# Mutating an antibody Fv against Psb28

The target is the photosystem II assembly factor Psb28.

Target sequence: MGAMAEIQFIRGINEEVVPDVRLTRARDGSSGQAMFYFDNPKIVQEGNLEVTGMYMVDEEGEIVTRDVNAKFINGQPVAIEATYTMRSPQEWDRFIRFMDRYAASHGLGFQKSENS

Starting Fv, with each chain numbered sequentially: VH: QVQLQQSDAELVKPGASVKISCKASGYIYPGDEIHWAKQKPEQGLEWIGYIDMDDGDTKYNEKFKGKATLTADKSSSTAYMQLNSLTSEDSAVYFCKRLYKPHWGQGTTLTVSS VL: DIQMTQSPASLSVSVGETVTITCRASENINNWLAWYQQKQGKSPQLLVYAEPPLVDGVPSRFSGSGSGTQYSLKINSLQSEDFGSYYCQHLYGDPYTFGGGTRLEIK

In silico complex, binder last:
């Protein structure tokens, strides 16, 4: 657990809810995407809905996406979805280095749908 | 750091089948792919196909359809390649590799000998 | 299917020389290309990508360049540990074909 890797919706404030993440590749091969789903994240629980981006922060610096959307049920925010697009193998590698550190620091968030 | 550990070398007779494993030490993300390649002695690399470790989706080089079958066990983070109806042309070293942040397994030598 | 044409197939050179290995893709692969080094008896290892910066732990004498369909690996001031085989692979989509390889031998 040497490297700290965190996800933030406001710079400097760590999001403690671990997202579901799925990697996909555009059909034409021109890009890849990482799609994040945060179920009832702490930022939502605290009532701050002025989320303008998602910051993936580790020892190498920061990866940013602005493709971040709150999801609502009956007018109440319940989730955040974010998409990070990668357009080169270097961006892929940088992203996976972040994710490896994040997964090591935060455990099994990628298995949330398998209740046990 | 994710590492890929492949099963031991195999010596088999023509007509048999073999199943080569590739175990990932580390978390494999949904949509992360394990790719397979073949290298005959003193020759180049051929891409065989890949499998998505989460949902089992596969793609094959047309040359290897019917020869290779790729499967995965998500709970053990292990990918498998089964090779069927073996002939001497299947004698090679077989590698697995991760697509993103590419690391290669150490290789599994398959010898098909009468 | 995207075909990768790698040249030369082999090259005999002395330590200290500069070498260039090329790969041509039959279609635009938009810089989705990796170069691997393979020592005899070992698995391939990622060396560099198409664009020059940034594979940690790789000596600066290695550099990738190119765009579209034409890509090159350059090795400046060859060292004795650099002999072996070199392969390109496009990462654009299936089939993820490799170049035919280049065997780099010490003269």
């Amino acid at each position: 657990m040497g490297a700290m890797a965190e996800i933030q919706f406001i710079r400097g404030i760590n999001e403690e809810v671990v997202p579901d993440v799925r990697l996909t590749r555009a059909r034409d091969g021109s890009s890849g995407q990482a799609m994040f789903y945060f179920d009832n994240p702490k930022i939502v629980q605290e009532g701050n809905l002025e989320v303008t981006g998602m910051y993936m922060v580790d020892e190498e610096g920061e990866i940013v996406t602005r493709d971040v959307n709150a999801k609502f049920i009956n007018g109440q925010p319940v989730a955040i979805e974010a998409t990070y697009t990668m357009r080169s193998p270097q961006e892929w590698d940088r992203f996976i280095r972040f994710m490896d550190r994040y997964a090591a620091s935060h455990g099994l968030g990628f298995q949330k749908s398998e209740n046990s | 750091q994710v590492q890929l550990q492949q099963s031991d070398a195999e010596l088999v007779k023509p007509g048999a089948s073999v199943k080569i494993s590739c175990k990932a030490s580390g978390y494999i993300y949904p949509g992360d792919e394990i790719h397979w390649a073949k290298q005959k002695p003193e020759q180049g690399l051929e891409w065989i196909g890949y499998i998505d470790m989460d949902d089992g989706d596969t793609k094959y080089n047309e040359k290897f359809k019917g020869k290779a079958t790729l499967t995965a066990d998500k709970s053990s983070s292990t990918a498998y390649m089964q090779l069927n109806s073996l002939t001497s042309e299947d004698s090679a070293v077989y590698f697995c590799k991760r697509l993103y942040k590419p690391h290669w397994g150490q290789g599994t030598t398959l010898t098909v000998s009468s | 299917d995207i075909q990768m044409t790698q040249s030369p197939a082999s090259l005999s050179v002395s330590v200290g020389e500069t070498v260039t290995i090329t790969c041509r893709a039959s279609e635009n692969i938009n810089n989705w290309l990796a170069w691997y080094q393979q020592k005899q008896g070992k698995s391939p290892q990622l060396l560099v990508y198409a664009e020059p910066p940034l594979v940690d732990g790789v000596p600066s004498r290695f550099s990738g360049s190119g765009s579209g369909t034409q890509y090159s690996l350059k090795i400046n001031s060859l060292q004795s540990e650099d002999f072996g085989s070199y392969y390109c692979q496009h990462l654009y989509g299936d089939p993820y074909t490799f170049g035919g390889g280049t065997r780099l031998e010490i003269k």

The structures and the effects of all mutations are inferred by computation, not measured.

## The first loop of each chain

With the starting design as the reference, the first mutant combines heavy-chain P30T and light-chain W32M. The proline rests against target R22 and shares a backbone hydrogen bond with L23, while the tryptophan spreads across target R25, R87, S88, P89 and W92. The pair is predicted to be strongly deleterious, and the Fv can no longer be placed reliably on the target. Giving up both a rigid backbone and a broad aromatic surface may be too much, though the two effects cannot be separated here.

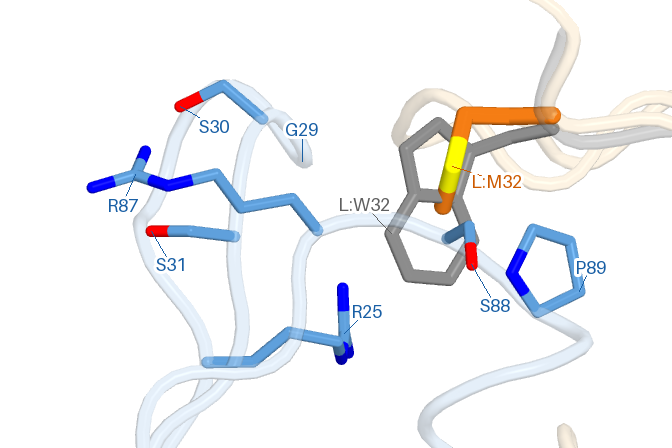
Light-chain W32M beside target R25, G29 to S31 and R87 to P89, with the old side chain in gray, the new one in orange and target residues in blue. These views use one predicted model apiece and draw its polar contacts as dashes; some don't hold up in repeat predictions, and the text doesn't count them.

Heavy-chain Y29L comes with light-chain Y96L. Heavy-chain Y29 lies against target L23, I96 and M99 and hydrogen-bonds to the M99 backbone and to D100, whereas light-chain Y96 only grazes target R25. This mutant is predicted to stabilize the complex and becomes the reference. Heavy-chain L29 nestles among target V21, L23 and M99, light-chain L96 makes no consistent contact, and heavy-chain L99 now reaches target R25. Leucine plausibly suits this hydrophobic patch between strand and helix well enough to do without the hydrogen bonds, but either mutation could be responsible.

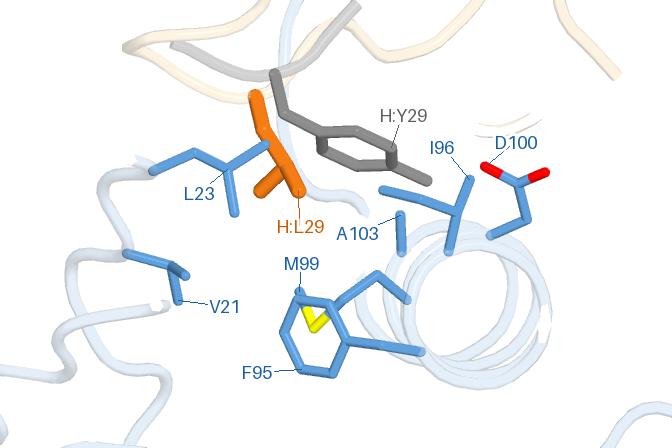
Heavy-chain Y29L among target V21, L23, I96, M99 and D100.

## CDR-H3 and the target helix

Heavy-chain K101T replaces a lysine that touches target I96 and R97, hydrogen-bonds through its backbone to D93 and forms a salt bridge with D100. The prediction is a large stabilization, so this mutation is carried into the reference. The threonine keeps only the I96 contact, while heavy-chain V2 gains target D100 and light-chain W32 gains target G29. A shorter side chain may let the Fv settle more closely, and it removes a positive charge from beside target R97. An exposed salt bridge is often worth little once the costs of shedding water and ordering a lysine are paid.

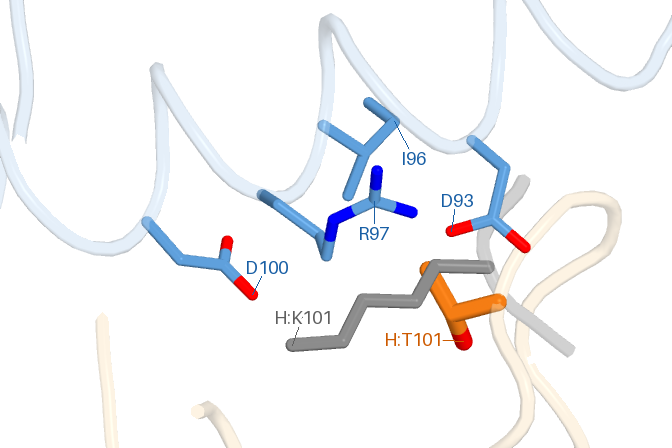
Heavy-chain K101T beside target D93, I96, R97 and D100.

## Aromatic residues on both chains

Next, heavy-chain Y27V is paired with light-chain Y49H. In the reference, Y27 covers target A103, L108 and G109. Y49, a framework residue, leans on target P89, Q90 and D93 and hydrogen-bonds to the aspartate. Together the mutations are predicted to be deleterious. The histidine preserves the tyrosine's contacts, but the valine touches target L108 and F110 instead. Heavy-chain L29 and P30 also pick up L108 and F110, respectively, and heavy-chain D55 loses a salt bridge to target R22. This rearrangement suggests that valine fills the ring's place poorly, although the histidine may share the blame.

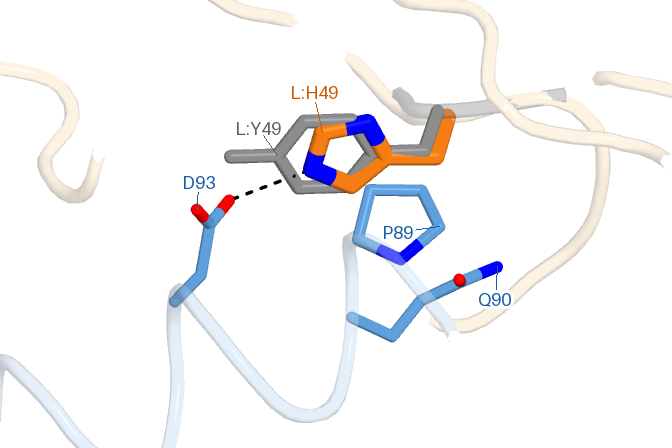
Light-chain Y49H against target P89, Q90 and D93.

Light-chain W32V and G93N are introduced together. W32 now spans two target loops, G29 to S31 and R87 to P89, and hydrogen-bonds to the G29 backbone. Light-chain G93 just brushes target R27, D28 and G29. Severe destabilization is predicted, with no dependable binding arrangement left. Valine has neither the reach of an indole nor its hydrogen-bond donor, which makes it the likelier cause, but the asparagine is not tested alone.

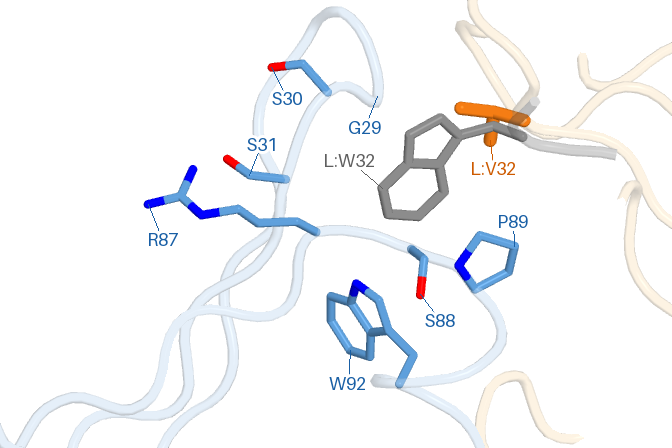
Light-chain W32V, laid onto the reference pose, between target G29 to S31 and R87 to P89.

## The target strand and its neighboring loops

Heavy-chain G31V and D54G alter a glycine that skims target R22 and L23 and an aspartate that forms a salt bridge with R22. The combination is predicted to be highly deleterious. V31 makes only glancing contact with target V21 and L23, and G54 has no lasting partner. Heavy-chain V2, Y27 and L29 lose target D100, L108 and V21, respectively. Losses this widespread suggest that the branched valine displaces CDR-H1, perhaps compounded by the missing charge.

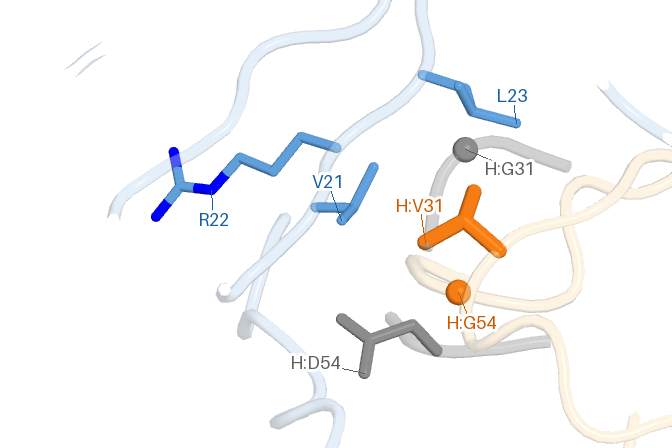
Heavy-chain G31V and D54G near target V21, R22 and L23.

Light-chain W32K changes only the tryptophan that bridges the target's G29 and P89 loops. It is predicted to destabilize the complex greatly, and again the Fv finds no convincing position. Lysine is long, but it offers no flat surface and would bring a positive charge near target R87. As a single mutation, it gives direct evidence that this position matters to the modelled interface.

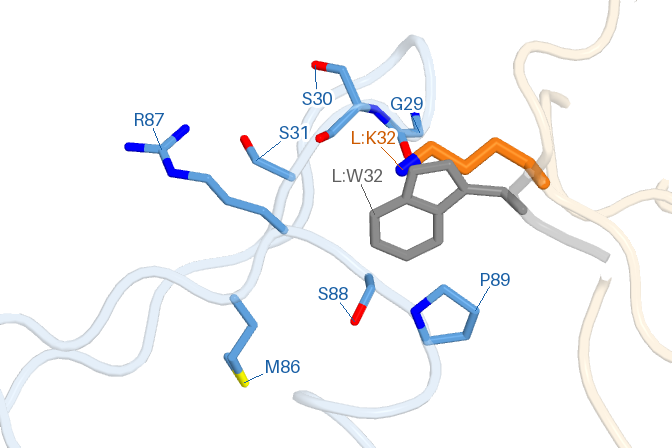
Light-chain W32K, laid onto the reference pose, with target G29 to S31 and M86 to P89.

Heavy-chain P30Y is also made alone, at the proline that contacts target R22 and pairs with the L23 backbone. The predicted effect is strongly deleterious. The tyrosine touches target V21 instead, and the backbone hydrogen bond is gone. Heavy-chain D32 also loses target L23, and light-chain W32 loses target G29. Proline probably holds CDR-H1 in a shape that fits the target strand, something a larger side chain cannot make up for.

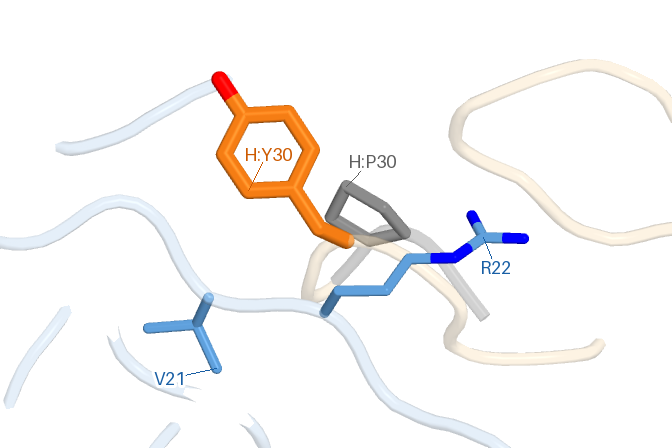
Heavy-chain P30Y next to target V21 and R22.

Heavy-chain P30E with light-chain W32H revisits the proline on the target strand and the tryptophan between the target loops. Here the complex is predicted to be much less stable, and no trustworthy arrangement emerges. In principle glutamate could pair with target R22, and histidine retains a ring and a hydrogen-bond donor. Those features apparently do not replace the proline's constraint and the indole's size, at least when both are removed at once.

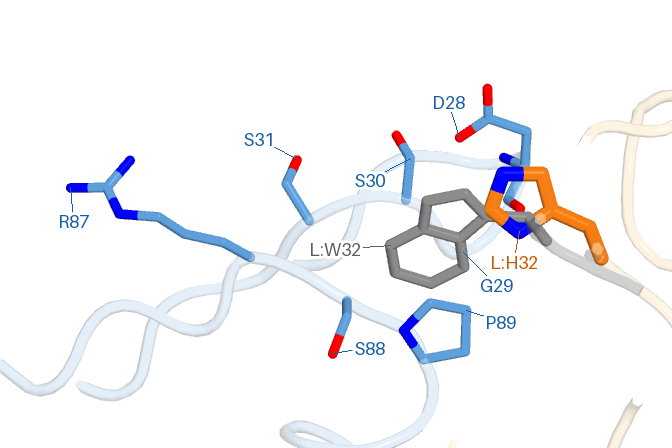
Light-chain W32H with target D28 to S31 and R87 to P89.

## The light-chain framework and the third loops

Light-chain Y49V removes the ring that lies over target P89, Q90 and D93, along with its hydrogen bond to D93. This is predicted to be deleterious. Valine still meets P89 and Q90 but falls short of D93, and the distant salt bridge between heavy-chain D55 and target R22 disappears. The start of this helix seems to favor a side chain long and polar enough to reach the aspartate. That may not be the whole requirement, since the earlier histidine kept the bond in a mutant that also fared worse.

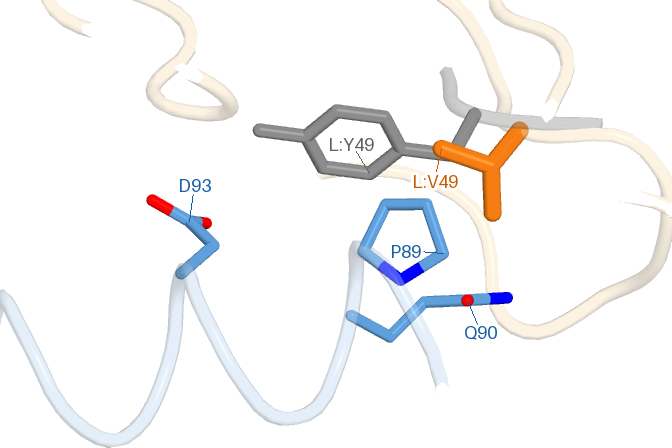
Light-chain Y49V facing target P89, Q90 and D93.

Light-chain G93Y puts a large ring where the glycine only lightly touches target R27, D28 and G29. The mutation is predicted to be neutral and is not retained. The tyrosine merely grazes R27, while heavy-chain E33 loses a contact with target R25, and light-chain W32 and Y92 lose target G29 and S30, respectively. The position probably lies at the rim, where there is room for bulk but little to gain from it.

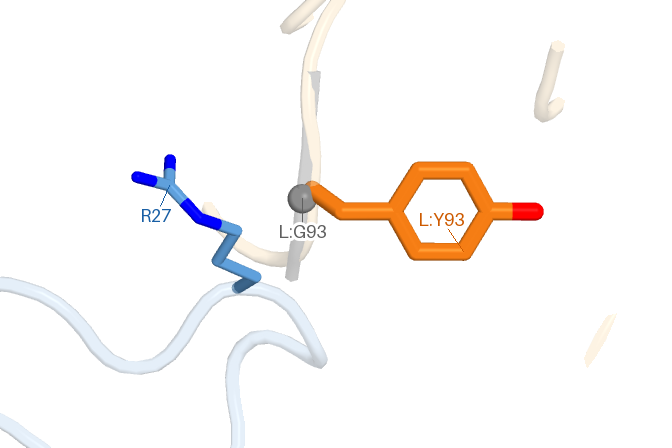
Light-chain G93Y near target R27.

Heavy-chain E33D and Y100P shorten a glutamate that lies against target R25 in a salt bridge and replace a tyrosine that rests on target P89 and W92. A large loss of stability is predicted, and the Fv adopts a different pose. D33 has no regular partner, and P100 sits loosely near target A26, D28 and S30. Aspartate may be too short to reach the arginine, while proline both removes the aromatic surface and constrains CDR-H3. Either could dislodge the original arrangement.

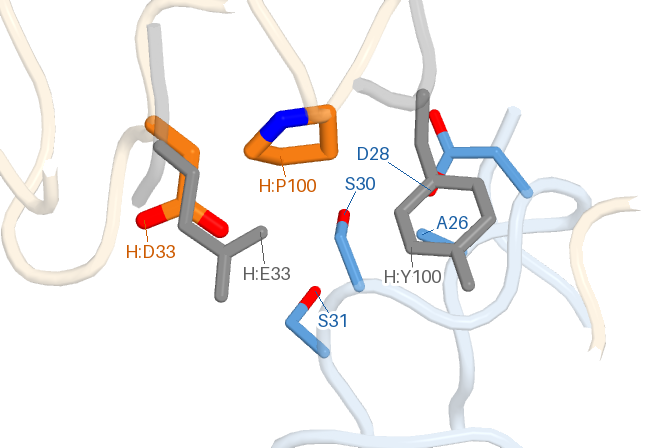
Heavy-chain Y100P and E33D, with the reference laid onto the new pose, near target A26, D28, S30 and S31.

## In and around CDR-H1 and the second loops

Heavy-chain G31N is combined with heavy-chain Y50F. Both original residues make only faint contacts, the glycine with target R22 and L23 and the tyrosine with target R25. The mutant is predicted to destabilize the complex. F50 remains marginal, but N31 presses against R22 and L23 and hydrogen-bonds to the L23 backbone. Meanwhile heavy-chain P30 loses its hold on those same residues, heavy-chain D32 loses L23, and heavy-chain S77 picks up target F110. The asparagine seems to take over the proline's place on the strand, a poor exchange, although a contribution from Y50F cannot be excluded.

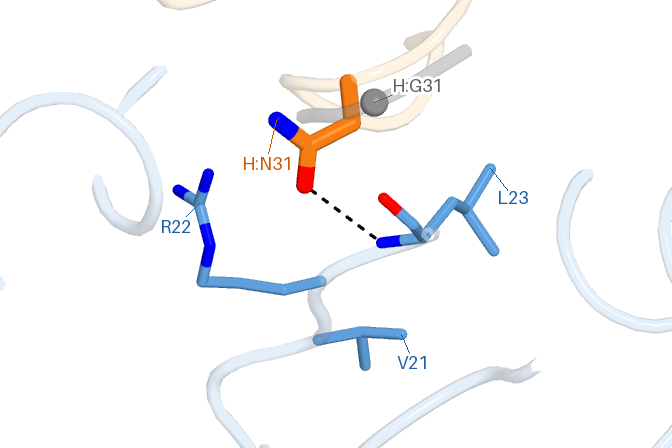
Heavy-chain G31N alongside target V21, R22 and L23.

Heavy-chain G26W and light-chain P52G change a glycine with no consistent target contact and a proline that just reaches target Q90. The pair is predicted to be beneficial, and both mutations enter the reference. W26 only brushes target D100, but light-chain G52 and Y49 now make backbone hydrogen bonds to target Q90, and heavy-chain Y100 gains target R25. Replacing proline frees a backbone NH and loosens CDR-L2, which could explain the better fit, though neither mutation is isolated. Heavy-chain D32 loses target L23, and heavy-chain D52 and D54 lose their salt bridges to target R22, so those bridges appear dispensable.

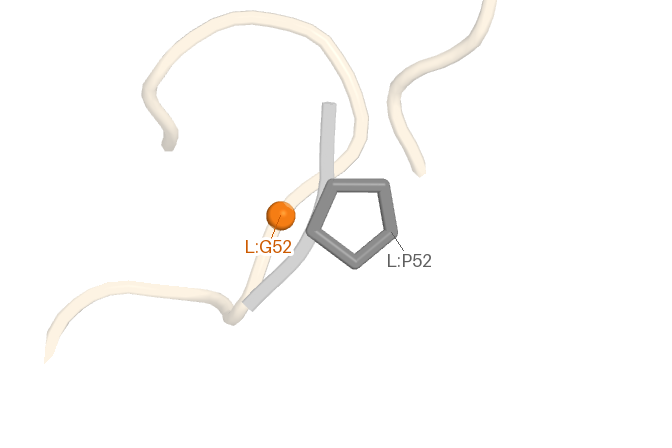
Light-chain P52G, with no target residue close enough to be drawn.

Heavy-chain Y27F removes just the hydroxyl from the ring covering target A103, L108 and G109. No appreciable change is predicted, and the reference keeps tyrosine. Phenylalanine holds on to A103 and L108 but gives up G109. Taken with the earlier valine mutant, this suggests that the ring matters more than its hydroxyl.

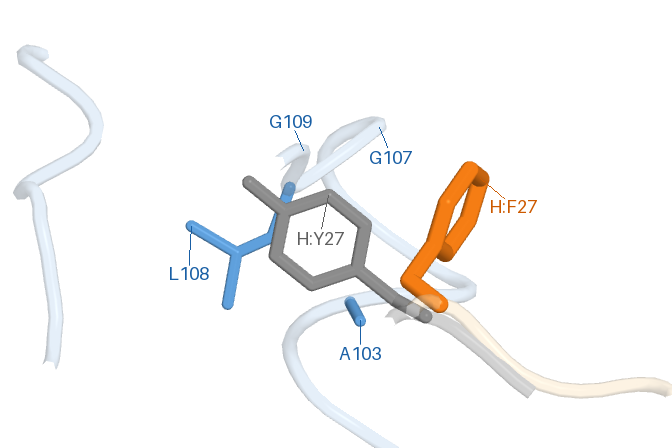
Heavy-chain Y27F against target A103 and G107 to G109.

Heavy-chain M53L alters a CDR-H2 residue that has no persistent contact with the target. The prediction is neutral, leaving the reference unchanged. Leucine does not engage the target either, as expected for a conservative exchange outside the contact surface.

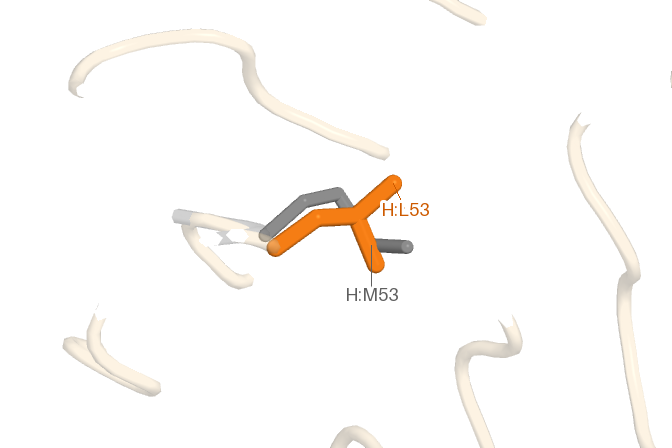
Heavy-chain M53L, with no target residue near enough to be shown.

Heavy-chain G31Y replaces the glycine, which by now only skims target L23. On its own, it is predicted to be deleterious, so it is set aside. The tyrosine contacts target L23, R25 and W92 and hydrogen-bonds to R25, but heavy-chain L29 loses target V21 and L23, and heavy-chain Y27 loses target G109. As in the valine and asparagine mutants, a side chain here seems to push neighboring residues out of place, at a cost that outweighs its own contacts.

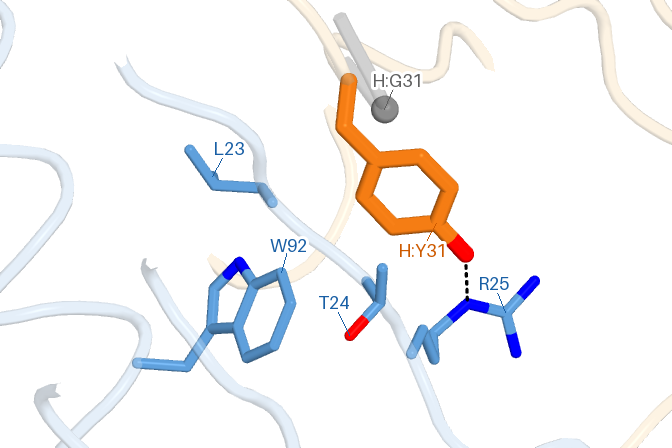
Heavy-chain G31Y among target L23, T24, R25 and W92.

## The complete interface

The best design carries heavy-chain G26W, Y29L and K101T with light-chain P52G and Y96L. Its interface is modelled with confidence, and it is predicted to form a far more stable complex than the starting Fv.

Final sequence: VH: QVQLQQSDAELVKPGASVKISCKASWYILPGDEIHWAKQKPEQGLEWIGYIDMDDGDTKYNEKFKGKATLTADKSSSTAYMQLNSLTSEDSAVYFCKRLYTPHWGQGTTLTVSS VL: DIQMTQSPASLSVSVGETVTITCRASENINNWLAWYQQKQGKSPQLLVYAEGPLVDGVPSRFSGSGSGTQYSLKINSLQSEDFGSYYCQHLYGDPLTFGGGTRLEIK

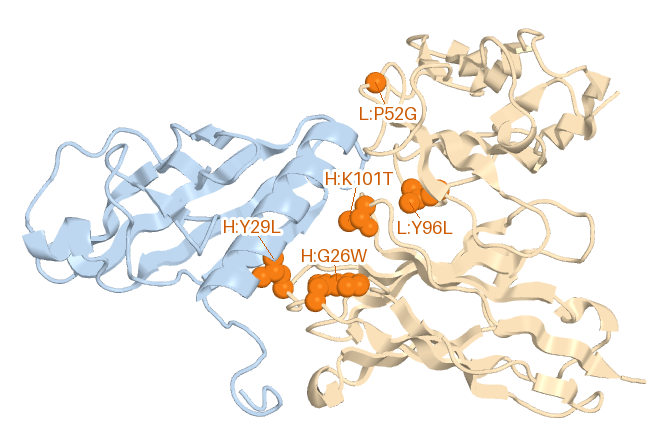
The final complex, with the target in pale blue, the Fv in pale orange and side chains that differ from the start as orange spheres.

Along the target strand from V21 to R25, the predictions favor a closely fitted CDR-H1. Heavy-chain P30 pairs with the target L23 backbone, heavy-chain G31 leaves room for that fit, and heavy-chain L29 supplies a hydrophobic side chain to target V21, L23 and M99. Heavy-chain position 27 suits tyrosine or phenylalanine over target A103 and L108. Target R25 finds acidic partners in heavy-chain E33 and light-chain D94.

Around target P89, the predictions favor aromatic residues: light-chain W32 between the two loops, heavy-chain Y100 against target P89 and W92, and light-chain Y49 reaching target D93. Light-chain G52 offers its backbone to target Q90. Farther along the helix, a compact threonine at heavy-chain position 101 is preferred to lysine beside target I96, while heavy-chain R98 pairs with target D100.

The predictions argue against replacing heavy-chain P30 or light-chain W32, adding a side chain at heavy-chain position 31, or cutting light-chain Y49 down to valine. They also give little reason to pursue extra salt bridges or hydrogen bonds at the expense of the surrounding fit.